# Varying an antibody Fv against a plant trafficking protein

The antibody covered a patch of helices, strands and loops on a trafficking protein particle complex subunit from a flowering plant (Magnoliopsida). All structures and outcomes here were computed, and none was confirmed by experiment.

Target: MIVCIAVVGHQNNPLYLQSFTEADDALKLHHIVHCSLDVIDERVNNPKKTGSTLNETYLGLLYPTENYKVYGYLTNTKVKFILVTTHLDVRDADVRNFFRRFHSAYVDAVSNPFHVPGKKITSQTFAERVSTIVKSFGLSSAV

Starting Fv: VH: QVQLVQSGAEVKKPGASVKVSCKAFGYKFKVWFMHWVRQAPGQGLEWVGWIFPMFGTTNYAQKFQGRVTMTRDTSISTAYMELSRLRSDDTAVYYCARGYTYYNDLGIWGQGTMVTVSS VL: DIQMTQSPSSVSASVGDRVTIACRASESYDDVLNWYQQRPGKAPQLLIYATSNLQSGVPSRFSGSGSGTDFTLTINSLQPEDFATYYCQQGYSLPLTFGGGTKLEIK

Numbering is sequential along each chain. Antibody residues are labelled heavy or light, and all others belong to the target.

## Step 1: heavy V31H

Histidine replaced heavy Val31 in CDR-H1, whose contacts were unknown because the starting antibody could not be placed reliably. Predicted affinity fell below that of the start, which was retained. The variant's placement was also uncertain, so no contact explained the drop.

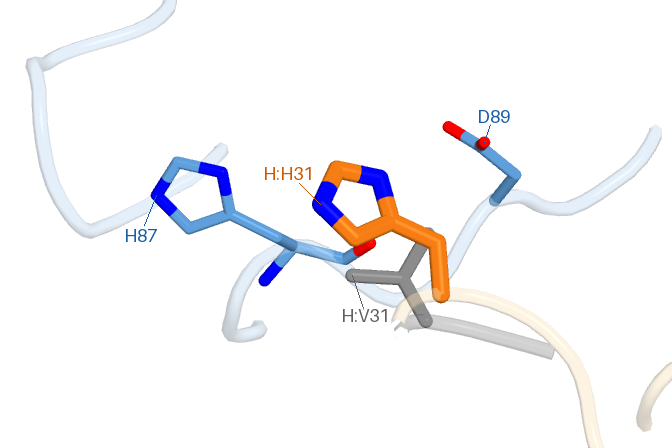
Heavy V31H, with the old binder laid onto the new pose, showing the old side chain in gray, the new in orange and target His87 and Asp89 in blue. Only one of the repeated predictions is pictured each time, with dashes for its possible hydrogen bonds; the text counts only contacts that most of the models share.

## Step 2: heavy V31L

The same valine became leucine. With this change, the antibody was predicted to bind far more strongly, making it the best design so far. Heavy Leu31 rested against Asp38 and Glu42, and its longer side chain probably helped seat the loop on that helix.

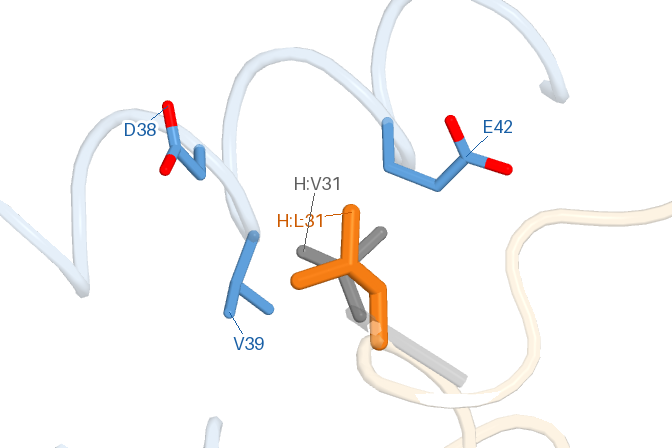
Heavy V31L with target Asp38, Val39 and Glu42.

## Step 3: heavy F52I and T101D

Heavy Phe52 lay against Tyr63, while heavy Thr101 hydrogen-bonded to Arg43 and touched Leu61 and Leu62. When isoleucine and aspartate replaced them, modelled binding weakened greatly, and both were discarded. The variant had no reliable placement. Losing an aromatic contact or putting a charge beside leucines could each have been responsible.

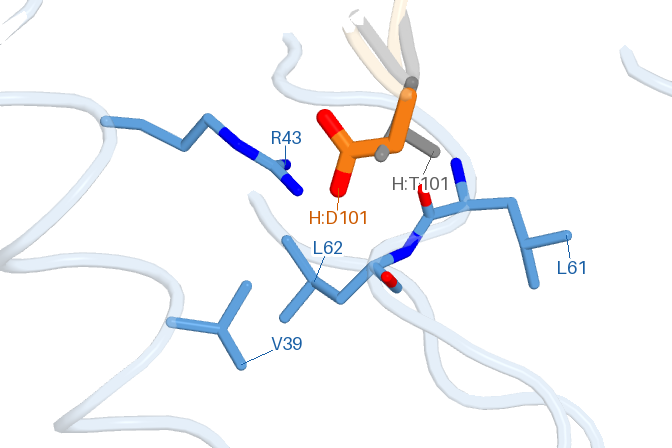
Heavy T101D, laid onto the earlier design's pose, with target Val39, Arg43, Leu61 and Leu62.

## Step 4: heavy D105E

Heavy Asp105 in CDR-H3, which formed a salt bridge with Lys48, was lengthened to glutamate. The change was computed to be strongly destabilizing for binding and was dropped. Glutamate found no stable partner, and light Tyr49 also lost Lys48. The same charge on a longer side chain apparently fitted poorly.

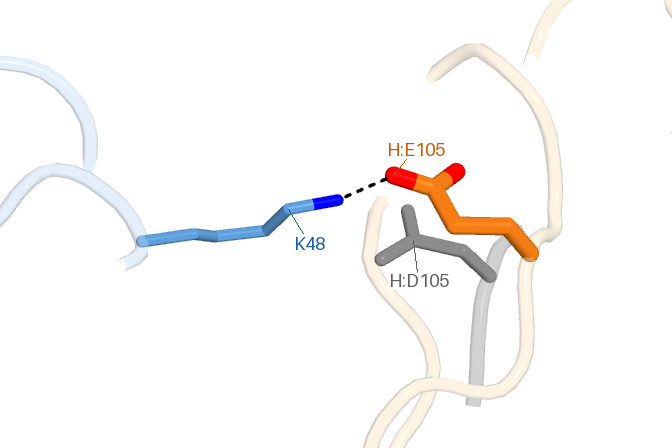
Heavy D105E with target Lys48.

## Step 5: heavy D105G

Glycine next replaced the same bridging aspartate. Predicted affinity stood far below that of the best design so far, so aspartate stayed. Glycine made no lasting contact, the antibody shifted, and heavy Tyr100 and light Tyr49 both left Lys48. A new hydrogen bond from heavy Thr101 to the Leu61 backbone seemingly could not compensate.

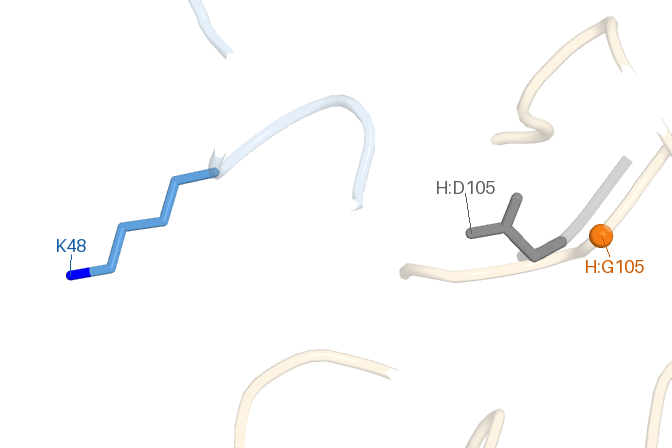
Heavy D105G with target Lys48.

## Step 6: heavy Y103V and light Q55E

Heavy Tyr103 leaned on Lys48, which light Gln55 only brushed. With valine and glutamate in their places, the antibody was expected to bind more strongly, and both were carried forward. The valine grazed Leu54, while the glutamate formed a salt bridge with Lys48. That charge pair plausibly helped, although this step did not separate the two changes.

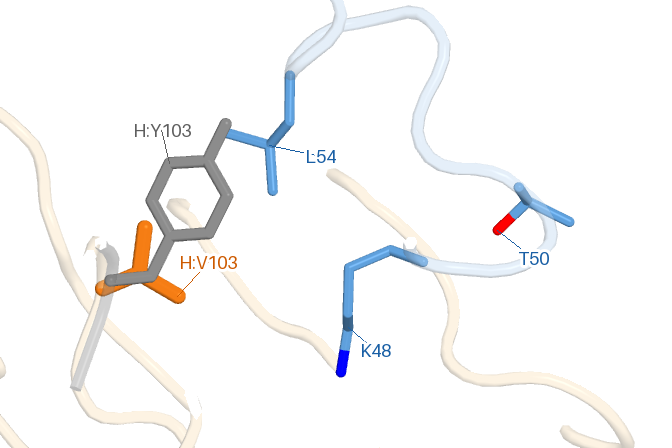
Heavy Y103V with target Lys48, Thr50 and Leu54.

## Step 7: heavy T101Y and light E55Q

Heavy Thr101 now only skimmed Arg43, and light Glu55 paired with Lys48. When tyrosine and glutamine were introduced, predicted binding weakened, and neither was kept. The tyrosine pressed against Arg43 and Gly60, but the salt bridge vanished. Heavy Leu31 and Trp32 also lost contact with Arg43, as did light Tyr92 with Asp92. Either the added bulk or the missing charge may have mattered.

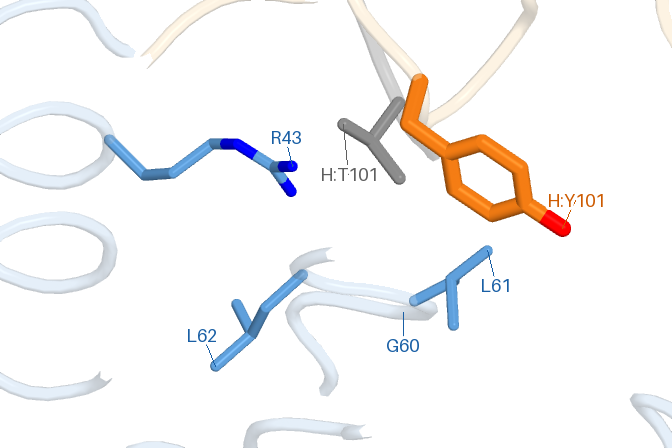
Heavy T101Y with target Arg43, Gly60, Leu61 and Leu62.

## Step 8: heavy F55P

Proline replaced heavy Phe55 in CDR-H2, which touched Cys35 and Tyr63. The change was computed to be roughly neutral for binding and was not adopted. Proline still met Tyr63. Heavy Phe52 gained contact with Pro64 and heavy Met54 with Tyr63, while heavy Phe33 lost Tyr63 and heavy Trp50 lost Leu61. These hydrophobic gains and losses probably cancelled.

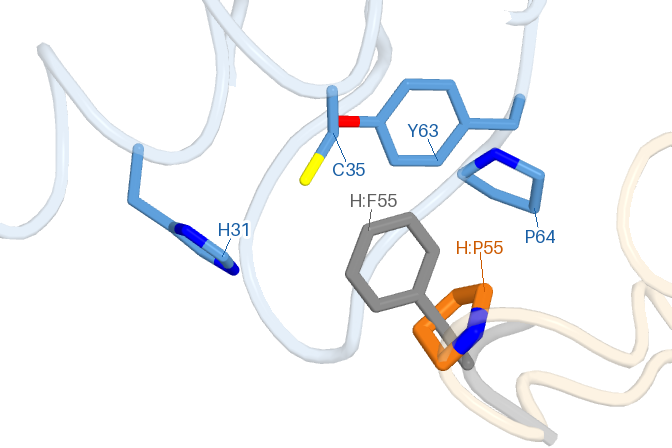
Heavy F55P with target His31, Cys35, Tyr63 and Pro64.

## Step 9: light N53Q

Light Asn53 in CDR-L2, hydrogen-bonded to Thr53, became glutamine. Predicted affinity stood about level with that of the best design so far, and asparagine remained. Glutamine gave up the bond and only grazed Lys49 and Leu54, suggesting that this hydrogen bond contributed little.

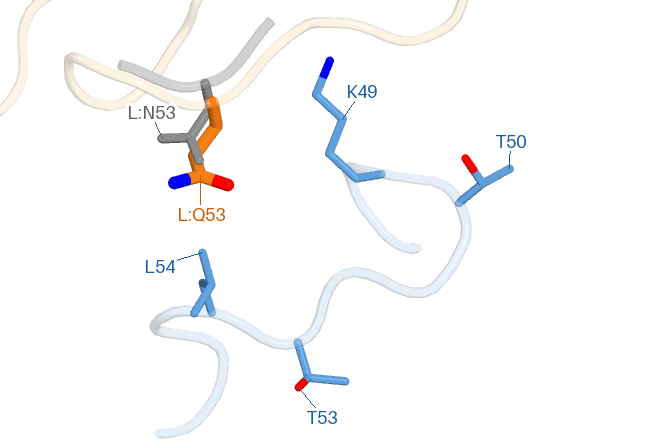
Light N53Q with target Lys49, Thr50, Thr53 and Leu54.

## Step 10: heavy D105E

Heavy Asp105, still paired with Lys48, again became glutamate, now alongside the changes from step 6. So altered, the antibody was predicted to bind less strongly, and aspartate was retained. This time glutamate preserved the salt bridge, so the contacts did not explain the loss. The shorter side chain may simply have held its charge in a better position.

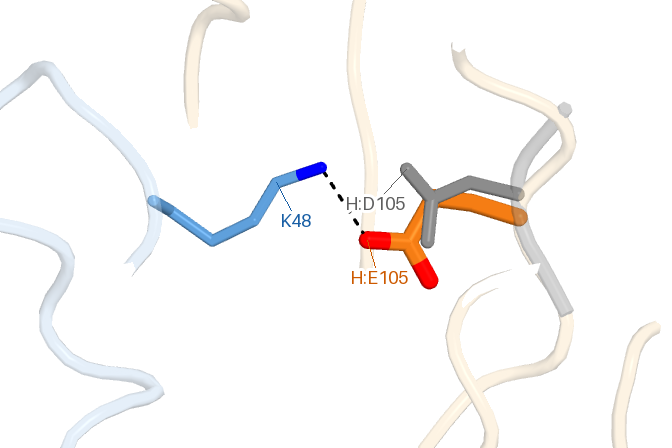
Heavy D105E with target Lys48.

## Step 11: heavy Y100E

Heavy Tyr100 lay against Lys48. When glutamate took its place, modelled binding improved, giving a new best design so far. Heavy Glu100 hydrogen-bonded to Asn46 and touched both Lys48 and Lys49.

Other contacts rearranged. Heavy Asp105 switched its salt bridge from Lys48 to Lys49, heavy Thr101 reached Lys49, and heavy Lys28 paired with Glu42. Light Tyr49 left Lys48, and light Tyr92 left Asp92. An extra acid probably suited the loop's adjacent lysines, even without a salt bridge of its own.

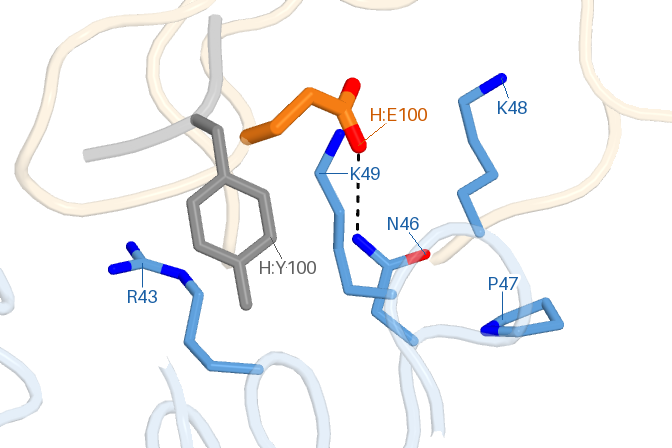
Heavy Y100E with target Arg43, Asn46, Pro47, Lys48 and Lys49.

## Step 12: heavy L31V and Y102F

Heavy Leu31 covered Asp38, Val39 and Glu42. Heavy Tyr102 nestled among Leu54, Tyr58, Leu59, Gly60 and Arg96, hydrogen-bonding to the arginine. Changing them to valine and phenylalanine was computed to destabilize binding severely, and neither change was kept.

Valine no longer reached Asp38, and phenylalanine held only Tyr58 and Leu59. Heavy Glu100 lost Asn46 and Lys49, although light Asp30 moved away from the similarly charged Asp92. Shorter reach and the missing hydroxyl may both have contributed.

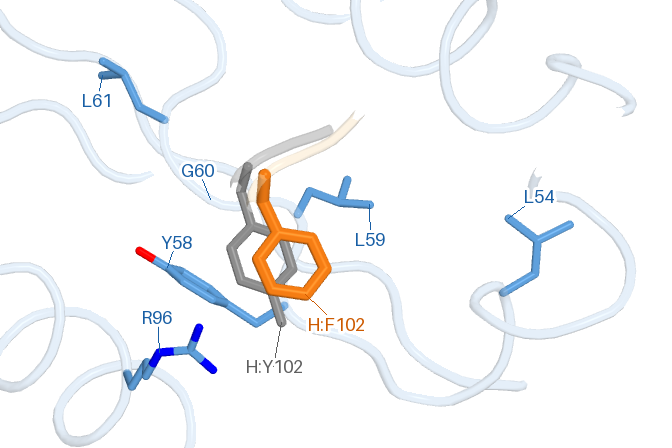
Heavy Y102F with target Leu54, Tyr58, Leu59, Gly60 and Arg96.

## Step 13: heavy Y102L

Heavy Tyr102, with those same contacts, was changed alone to leucine. Predicted affinity dropped below that of the best design so far, so tyrosine stayed. Leucine kept Tyr58, Leu59 and Gly60 but missed Leu54 and Arg96, and light Tyr49 lost its hydrogen bond to Ser52. Light Tyr92 regained Asp92 as light Asp30 moved away from it. Tyrosine's ring and hydroxyl probably spanned this site more fully.

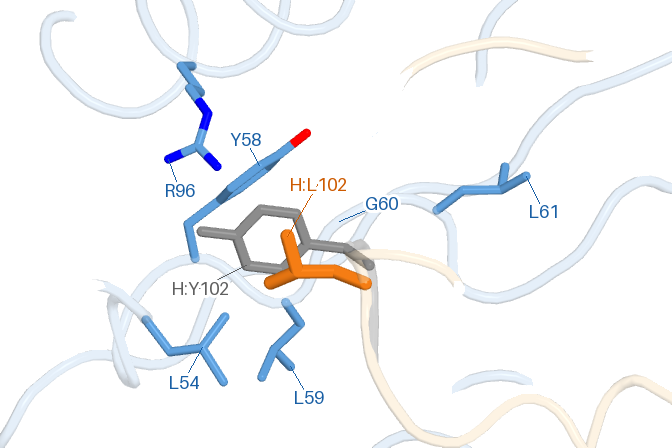
Heavy Y102L with target Leu54, Tyr58, Leu59, Gly60 and Arg96.

## Step 14: light E55Q

Light Glu55, now salt-bridged to both Lys48 and Lys49, reverted to glutamine. The resulting antibody was expected to bind far less strongly, and glutamate was retained. Glutamine had no persistent contact. Light Ser56 lost Lys48, heavy Glu100 lost Lys49, and heavy Lys28 lost its bridge to Glu42. Because glutamine and glutamate are similar in size, charge was the likely cause.

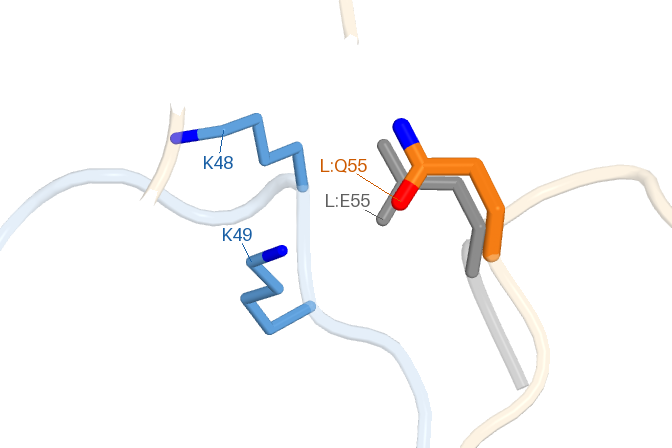
Light E55Q with target Lys48 and Lys49.

## The resulting design

The overall best was the design from step 11, carrying heavy V31L, Y100E and Y103V with light Q55E. Its predicted binding was far better than that of the start, and its interface was modelled with confidence.

Final Fv: VH: QVQLVQSGAEVKKPGASVKVSCKAFGYKFKLWFMHWVRQAPGQGLEWVGWIFPMFGTTNYAQKFQGRVTMTRDTSISTAYMELSRLRSDDTAVYYCARGETYVNDLGIWGQGTMVTVSS VL: DIQMTQSPSSVSASVGDRVTIACRASESYDDVLNWYQQRPGKAPQLLIYATSNLESGVPSRFSGSGSGTDFTLTINSLQPEDFATYYCQQGYSLPLTFGGGTKLEIK

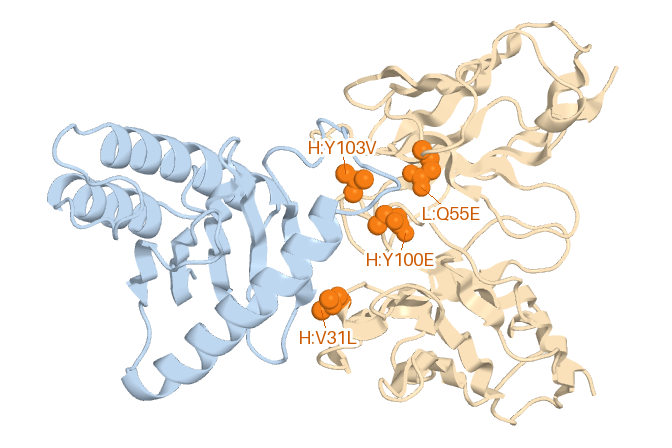
The whole final complex, with the target pale blue, the binder pale orange and side chains that differ from the start as orange spheres.

## What this target wants from a binder

The predictions favored acids around Lys48 and Lys49: glutamate at light 55 and heavy 100, and the shorter aspartate at heavy 105. They preferred leucine at heavy 31 against the helix bearing Glu42, which heavy Lys28 and Trp32 also engaged, and tyrosine at heavy 102 to reach both Leu54 and Arg96. Heavy Phe33, Trp50, Phe52 and Phe55 gave aromatic cover from Leu61 to Thr65.

Proline at heavy 55 and glutamine at light 53 were tolerated without gain. The predictions disfavored neutralizing light 55, lengthening or removing the acid at heavy 105, valine or histidine at heavy 31, and leucine at heavy 102. Heavy F52I, T101D, T101Y and Y102F also warrant caution, although each was tested only alongside another change.